User: The target is an RCK C-terminal domain-containing protein from unclassified Nitrospinota.

Target sequence: MDSERVTVYTEKFMIIGDVAIIRKGYRKRLSDFLNDKDIQFIPILKAKLSPVDMKRDTTEAEILILNKNEIIMIIPEKGIEI

Starting binder: SDLDDEVEIFIDKNGEIKGMNVINPKIAQELIDLLEDPDFREVAKEVIGGKILEKELSKMLKALKDFIEKNQ

The two are predicted to dock like this:
């Protein structure tokens, strides 16, 4: 599996999109990708960003590069992986 | 209407870079390396299509490379 649909919460946004799981070796799990200390930036495709305060419109991006440090919570569509 | 968060870099549907608030040439180079990664390109091509991918990558890579040139 090379991509996975997720909902990501940051301080200001709820983000829905497809995380591009870049291969390293033969493991393609989202949890392995997120826990890799060498990966600081997460590419999210077909992203929709909704401000949590609901006072502004949803913004869309074909490619979003997100700093892992901004992630408060990430929820995969298929459920949480280890 | 626009993002005012410290999101490093993204491209909206109009091809404009949003969220580049705090960046340096080392981070910009890391983003270039990510965007030029053939494994990333393979996944992205499958998800958003080859035409959209090349358009978005061209804009993002140009902006990042221009940033590095201006800030070295």
């Amino acid at each position: 599996m090379d991509s996975e649909r997720v909902t990501v919460y940051t301080e200001k946004f709820m983000i829905i999109g497809d995380v591009a799981i870049i291969r390293k070796g033969y493991r393609k799990r989202l949890s392995d990708f997120l826990n890799d200390k060498d990966i600081q930036f997460i590419p999210i495709l077909k992203a929709k960003l909704s401000p949590v305060d609901m006072k502004r419109d949803t913004t869309e991006a074909e490619i979003l590069i997100l700093n892992k440090n901004e992630i408060i919570m990430i929820i995969p569509e298929k459920g949480i992986e280890i | 209407s626009d993002l005012d968060d410290e999101v490093e870099i993204f491209i909206d549907k109009n091809g404009e870079i949003k969220g580049m608030n705090v960046i340096n040439p080392k981070i910009a180079q890391e983003l270039i390396d990510l965007l030029e990664d053939p494994d990333f390109r393979e996944v992205a091509k499958e998800v958003i299509g080859g035409k959209i991918l090349e358009k978005e990558l061209s804009k993002m890579l140009k902006a990042l490379k221009d940033f590095i040139e201006k800030n070295q």

All structures and binding outcomes here come from computation rather than measurement.

Would a binder mutant with I52L and L57F be preferred over the starting design?

Expert: No, it is predicted to bind far worse. In the binder's third helix, I52 rests against target E62 and L57 grazes target I63. The mutant has no reliable pose, so contacts cannot explain the loss.

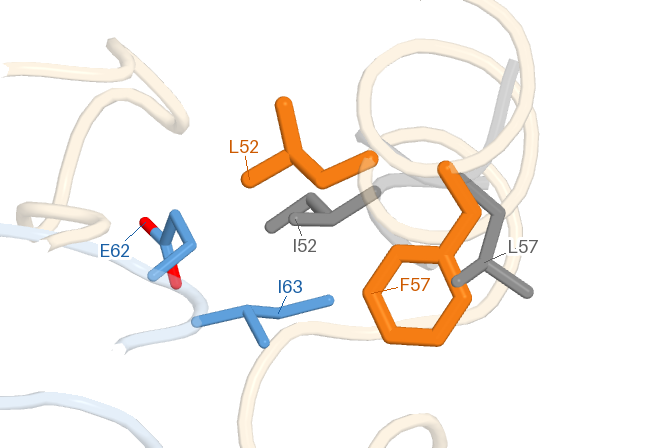
I52L and L57F on the earlier pose near target E62 and I63, with old side chains gray, new ones orange and target residues blue. Dashes in these pictures mark polar contacts in a single prediction; a bond that most other predictions lack is treated as absent in the text.

User: How would binding shift with F10A and E30D?

Expert: It is predicted to weaken. In the binder's first strand, F10 lies against target A61 and L64, which alanine only brushes. Position 30 stays peripheral, while binder F40 loses target L45 and I63. Reduced hydrophobic contact may be responsible, but neither change is isolated.

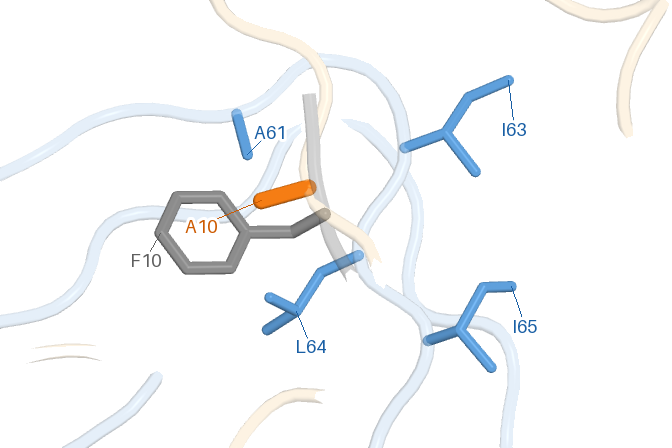
F10A with target A61, I63, L64 and I65.

User: How does a mutant with I27F and F40V rank?

Expert: Far below the starting design in predicted binding, with no dependable pose. Binder I27 normally meets target F41, while F40, in the second helix, covers target A20, I22, P43, L45 and I63. Valine is probably too small for that hydrophobic patch, though I27F could also contribute.

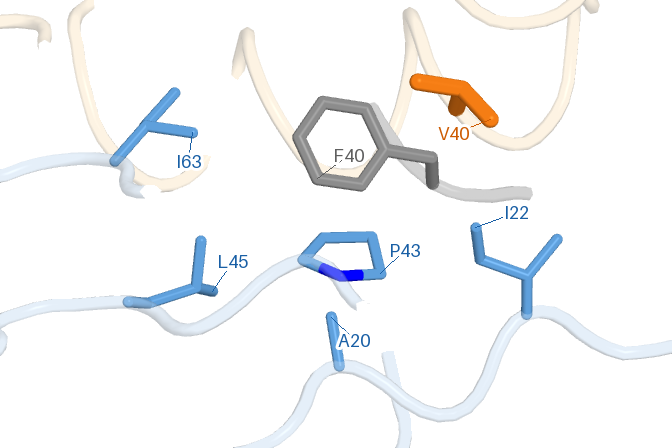
F40V with target A20, I22, P43, L45 and I63.

User: Do V43I and V47A favour or disfavour binding?

Expert: The prediction is that they disfavour it. In the binder's second helix, I43 keeps valine's contacts with target D2 and A20. A47 retains target L45 but loses D18 and K46, making the shorter side chain the likelier cause.

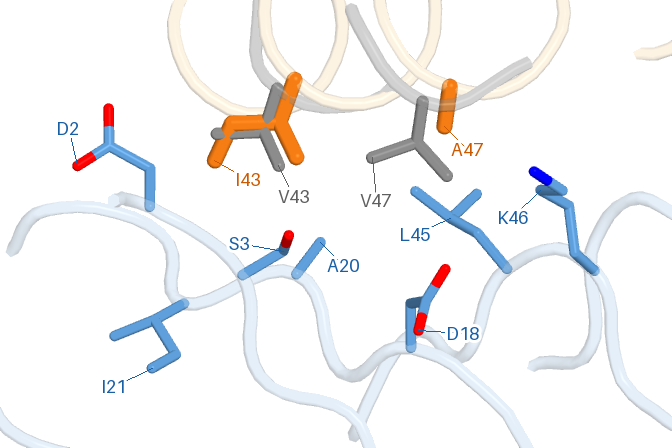
V43I and V47A with target D2, D18, A20, L45 and K46.

User: Might F10E with K13P bind more poorly?

Expert: No, similar binding is expected, so the starting design stays. The pose shifts: binder E10 leaves target A61 and L64 and skims F13, while P13 settles against target T59. Binder E6 also moves away from the like-charged target E70, perhaps offsetting the lost packing.

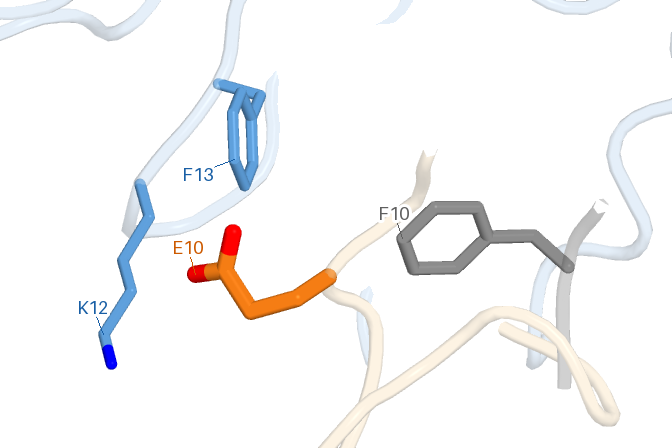
F10E with target K12 and F13, the old binder overlaid on the new pose.

User: Are L3I and D4N affinity-enhancing, reducing or neutral?

Expert: Neutral in the prediction, and not kept. Both sit in the binder's opening loop, without lasting target contact before or after.

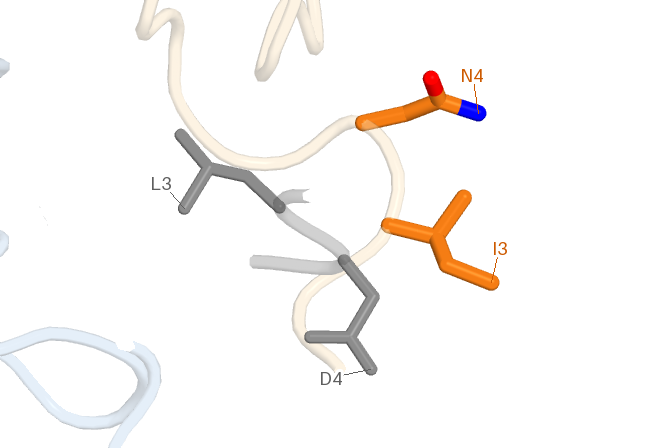
L3I and D4N, the old binder overlaid on the new pose, with no target residue near enough to draw.

User: Would D4Q with D12V be preferred?

Expert: No, predicted binding is far poorer, with no trustworthy pose. Binder D4 has no stable target contact, and D12, in the first strand, only grazes target E60 and A61. These faint contacts do not explain the drop.

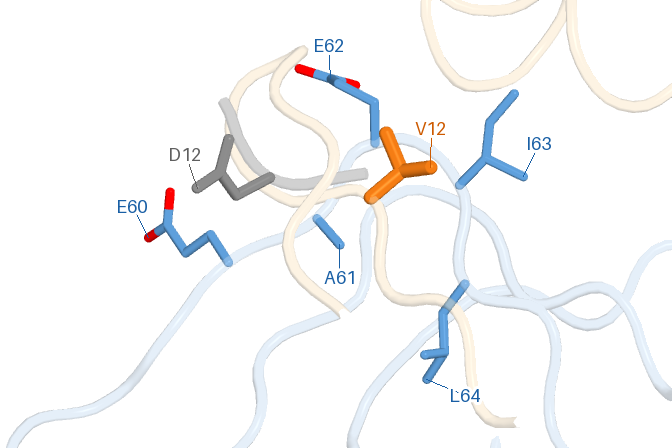
D12V on the earlier pose near target E60, A61 and E62.

User: What happens to binding with I9V and M60L?

Expert: It is expected to weaken greatly. Binder V9 keeps the backbone hydrogen bond to target I65 and adds side-chain contact there. In the third helix, L60 loses methionine's contact with target I63, and binder F40 loses target A20 and L45. Branched leucine may lack methionine's reach, though the changes are not separated.

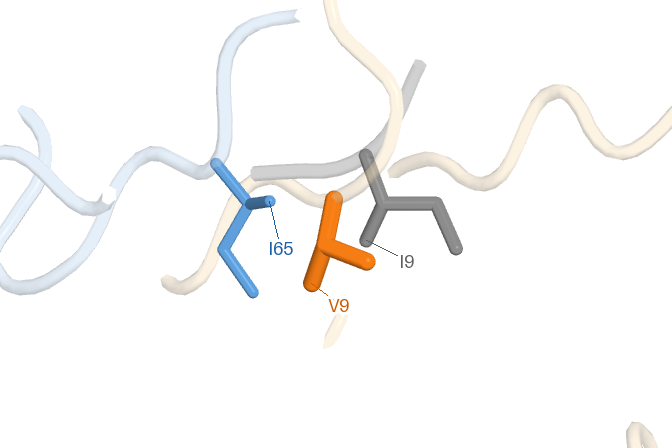
I9V with target I65.

User: Where does a mutant with D5S and E6K rank?

Expert: Far below the starting design, by prediction. In the binder's opening loop, K6 replaces an acid near target E70 and forms a salt bridge with target E11. However, S5 gives up target K12, binder L34 loses target P43, and binder F40 loses target A20 and L45. The new charge pair apparently cannot compensate.

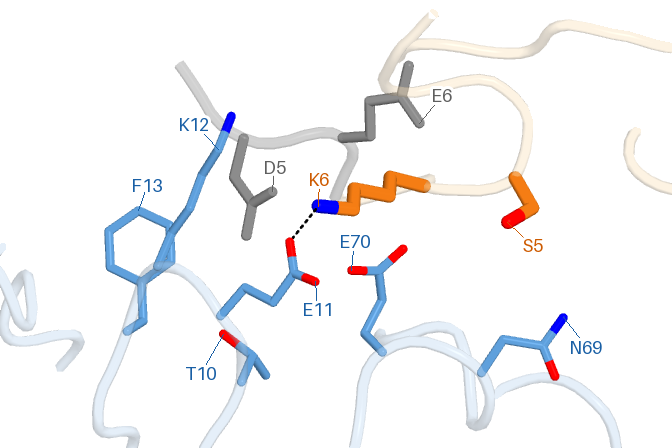
D5S and E6K with target E11, K12 and E70.

User: Do E6A and I11T help or hinder binding?

Expert: They are predicted to help, and this mutant becomes the best design so far. Binder A6 sheds the charge clash with target E70, nestles against it and T10, and forms a backbone hydrogen bond with target N67. Binder T11 keeps its backbone bond to target I63 and adds one to E62. Binder D39 gains a salt bridge with target K24, although F40 loses target I63. Either change could underlie the gain.

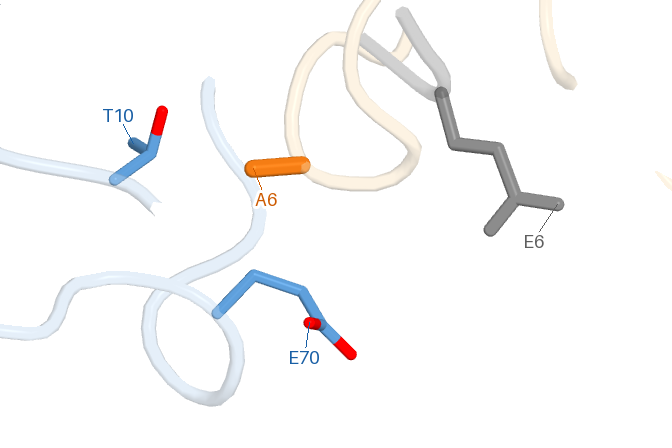
E6A with target T10 and E70, the old binder overlaid on the new pose.

User: Might adding I52N and L53M weaken binding?

Expert: Yes, poorer binding is expected than for the best design so far, so both are dropped. Binder N52 trades packing against target E62 for a hydrogen bond, and M53 loses leucine's light touch on target I63. An exposed hydrogen bond competes with water and may not repay the lost packing.

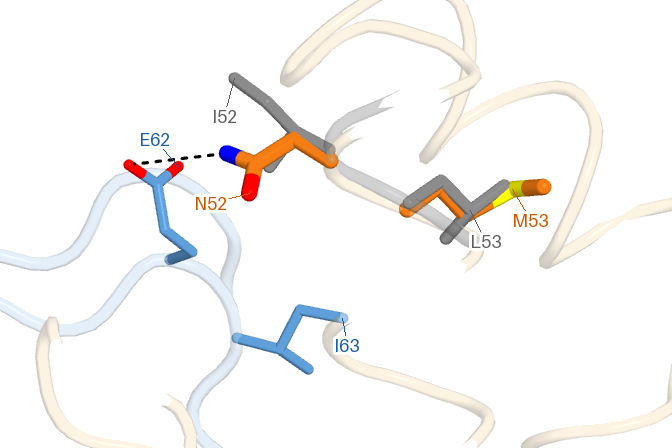
I52N and L53M with target E62 and I63.

User: How would you categorise D2E with I9M?

Expert: As affinity-enhancing in the prediction, making this the best design so far. Binder E2 loses a faint contact with target K12, while M9 keeps the backbone bond to target I65 but no longer packs there. Binder E8 gains a hydrogen bond to target N67, and F40 regains target I63, so the benefit may be indirect.

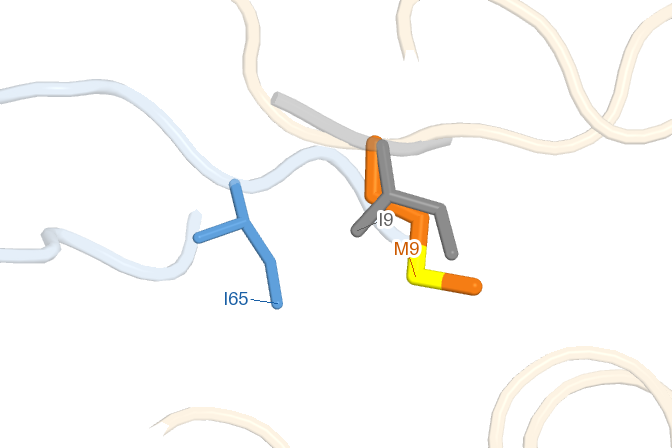
I9M with target I65.

User: Would F10K with V43I be preferred over the best design so far?

Expert: No, predicted binding is about equal, and neither is kept. Binder K10 loses target T59 but holds A61 and L64, plausibly through its long hydrocarbon stem. Binder I43 meets target D2 and A20, as valine does.

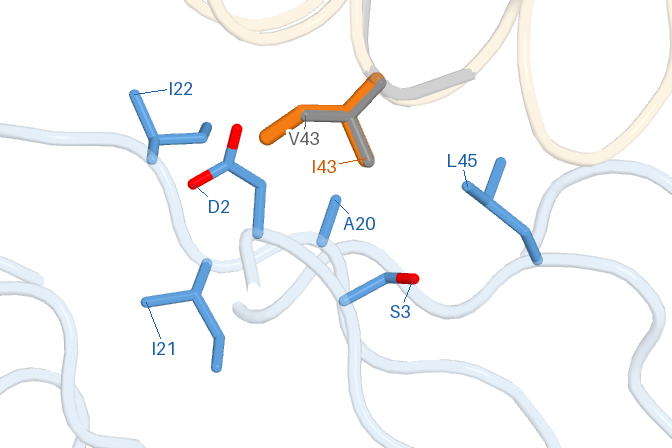
V43I with target D2 and A20.

User: How would binding shift with E8A and V43I?

Expert: It is predicted to strengthen, and both join the best design so far. In the binder's first strand, A8 loses target N67 but keeps target F41 and I65, including the backbone bond to I65. Binder I43 has the same partners as before. Since V43I brings no gain in its other pairings, removing a charge beside hydrophobic residues is the likelier explanation.

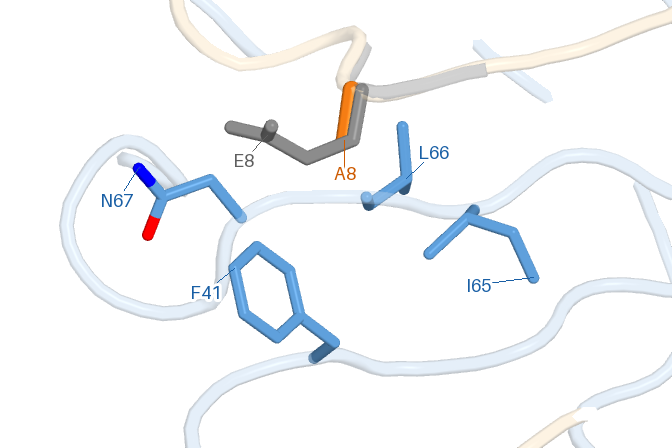
E8A with target F41, I65 and N67.

User: How does F40I with L53E rank against that design?

Expert: Far lower in predicted binding, with no convincing pose. Isoleucine removes the binder's ring from the patch around target P43 and L45, while glutamate puts a charge where binder L53 brushes target I63. Either could be costly.

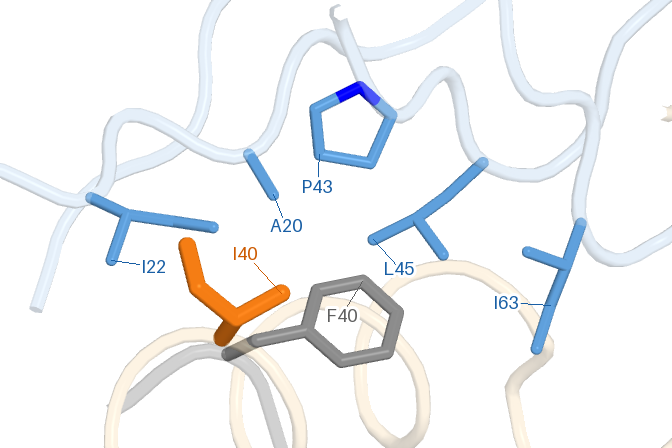
F40I on the earlier pose with target A20, I22, P43, L45 and I63.

User: Is F10K with I52R favourable or unfavourable?

Expert: Unfavourable, according to the prediction. Binder K10 keeps target A61 and L64 and swaps T59 for L49. Binder R52 adds a salt bridge to target E62, but binder F40 loses target I63 and L3 loses target F13. F10K is tolerated in its earlier pairing, so suspicion falls on I52R.

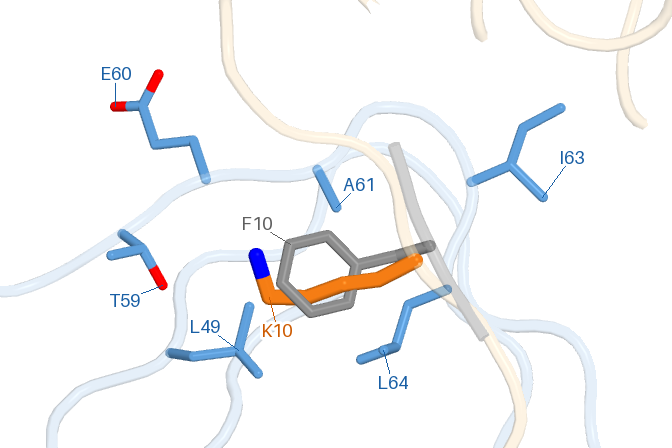
F10K with target L49, T59, A61 and L64.

User: Might A6H with D37W bind more poorly?

Expert: Yes, much poorer binding is expected, and no reliable pose emerges. Binder A6 fits against target T10 and E70, while D37, in a loop, skims target I22. Either larger side chain might crowd the interface.

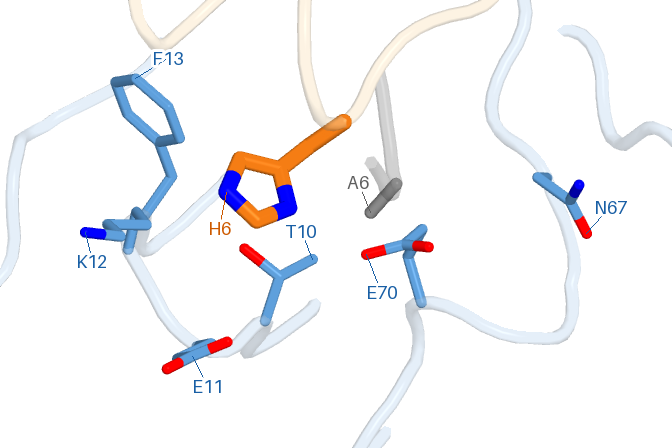
A6H with target T10, N67 and E70.

User: Which design is best overall?

Expert: The one carrying D2E, E6A, E8A, I9M, I11T and V43I. It has a confidently modelled interface and is predicted to bind far better than the start.

Final binder: SELDDAVAMFTDKNGEIKGMNVINPKIAQELIDLLEDPDFREIAKEVIGGKILEKELSKMLKALKDFIEKNQ

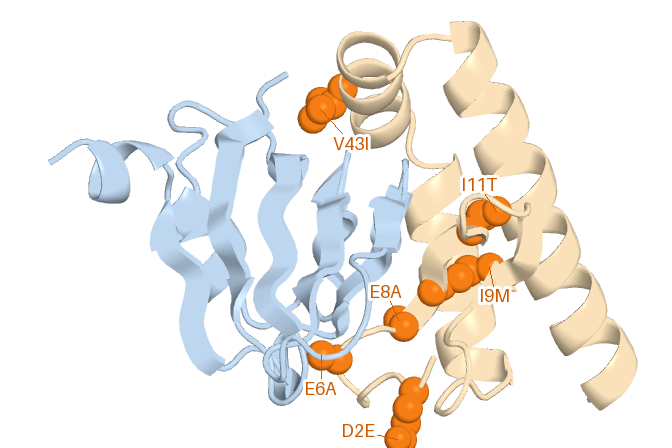
The final complex, with the target pale blue, the binder pale orange and changed side chains as orange spheres.

User: What does this target want from a binder?

Expert: The predictions favour a strand paired with the target's backbone, backed by hydrophobic helices. Binder positions 8 and 9 hydrogen-bond to target I65, and position 6 to target N67. Small, uncharged alanine suits 6 and 8, with methionine at 9 and threonine at 11. Position 10 appears more tolerant, accepting phenylalanine or lysine against target A61 and L64.

In the helices, the predictions favour aromatic F40 on the patch around target P43 and L45, flanked by I43 and V47. Binder I27, L31 and L34 cover target F41, P43 and I65, while binder I48, I52 and M60 cover target E62 and I63.

They disfavour shrinking positions 40 or 47, putting charge or bulk at 6, and replacing I52, even to gain a salt bridge. Because the changes come in pairs, each single-position preference remains an inference.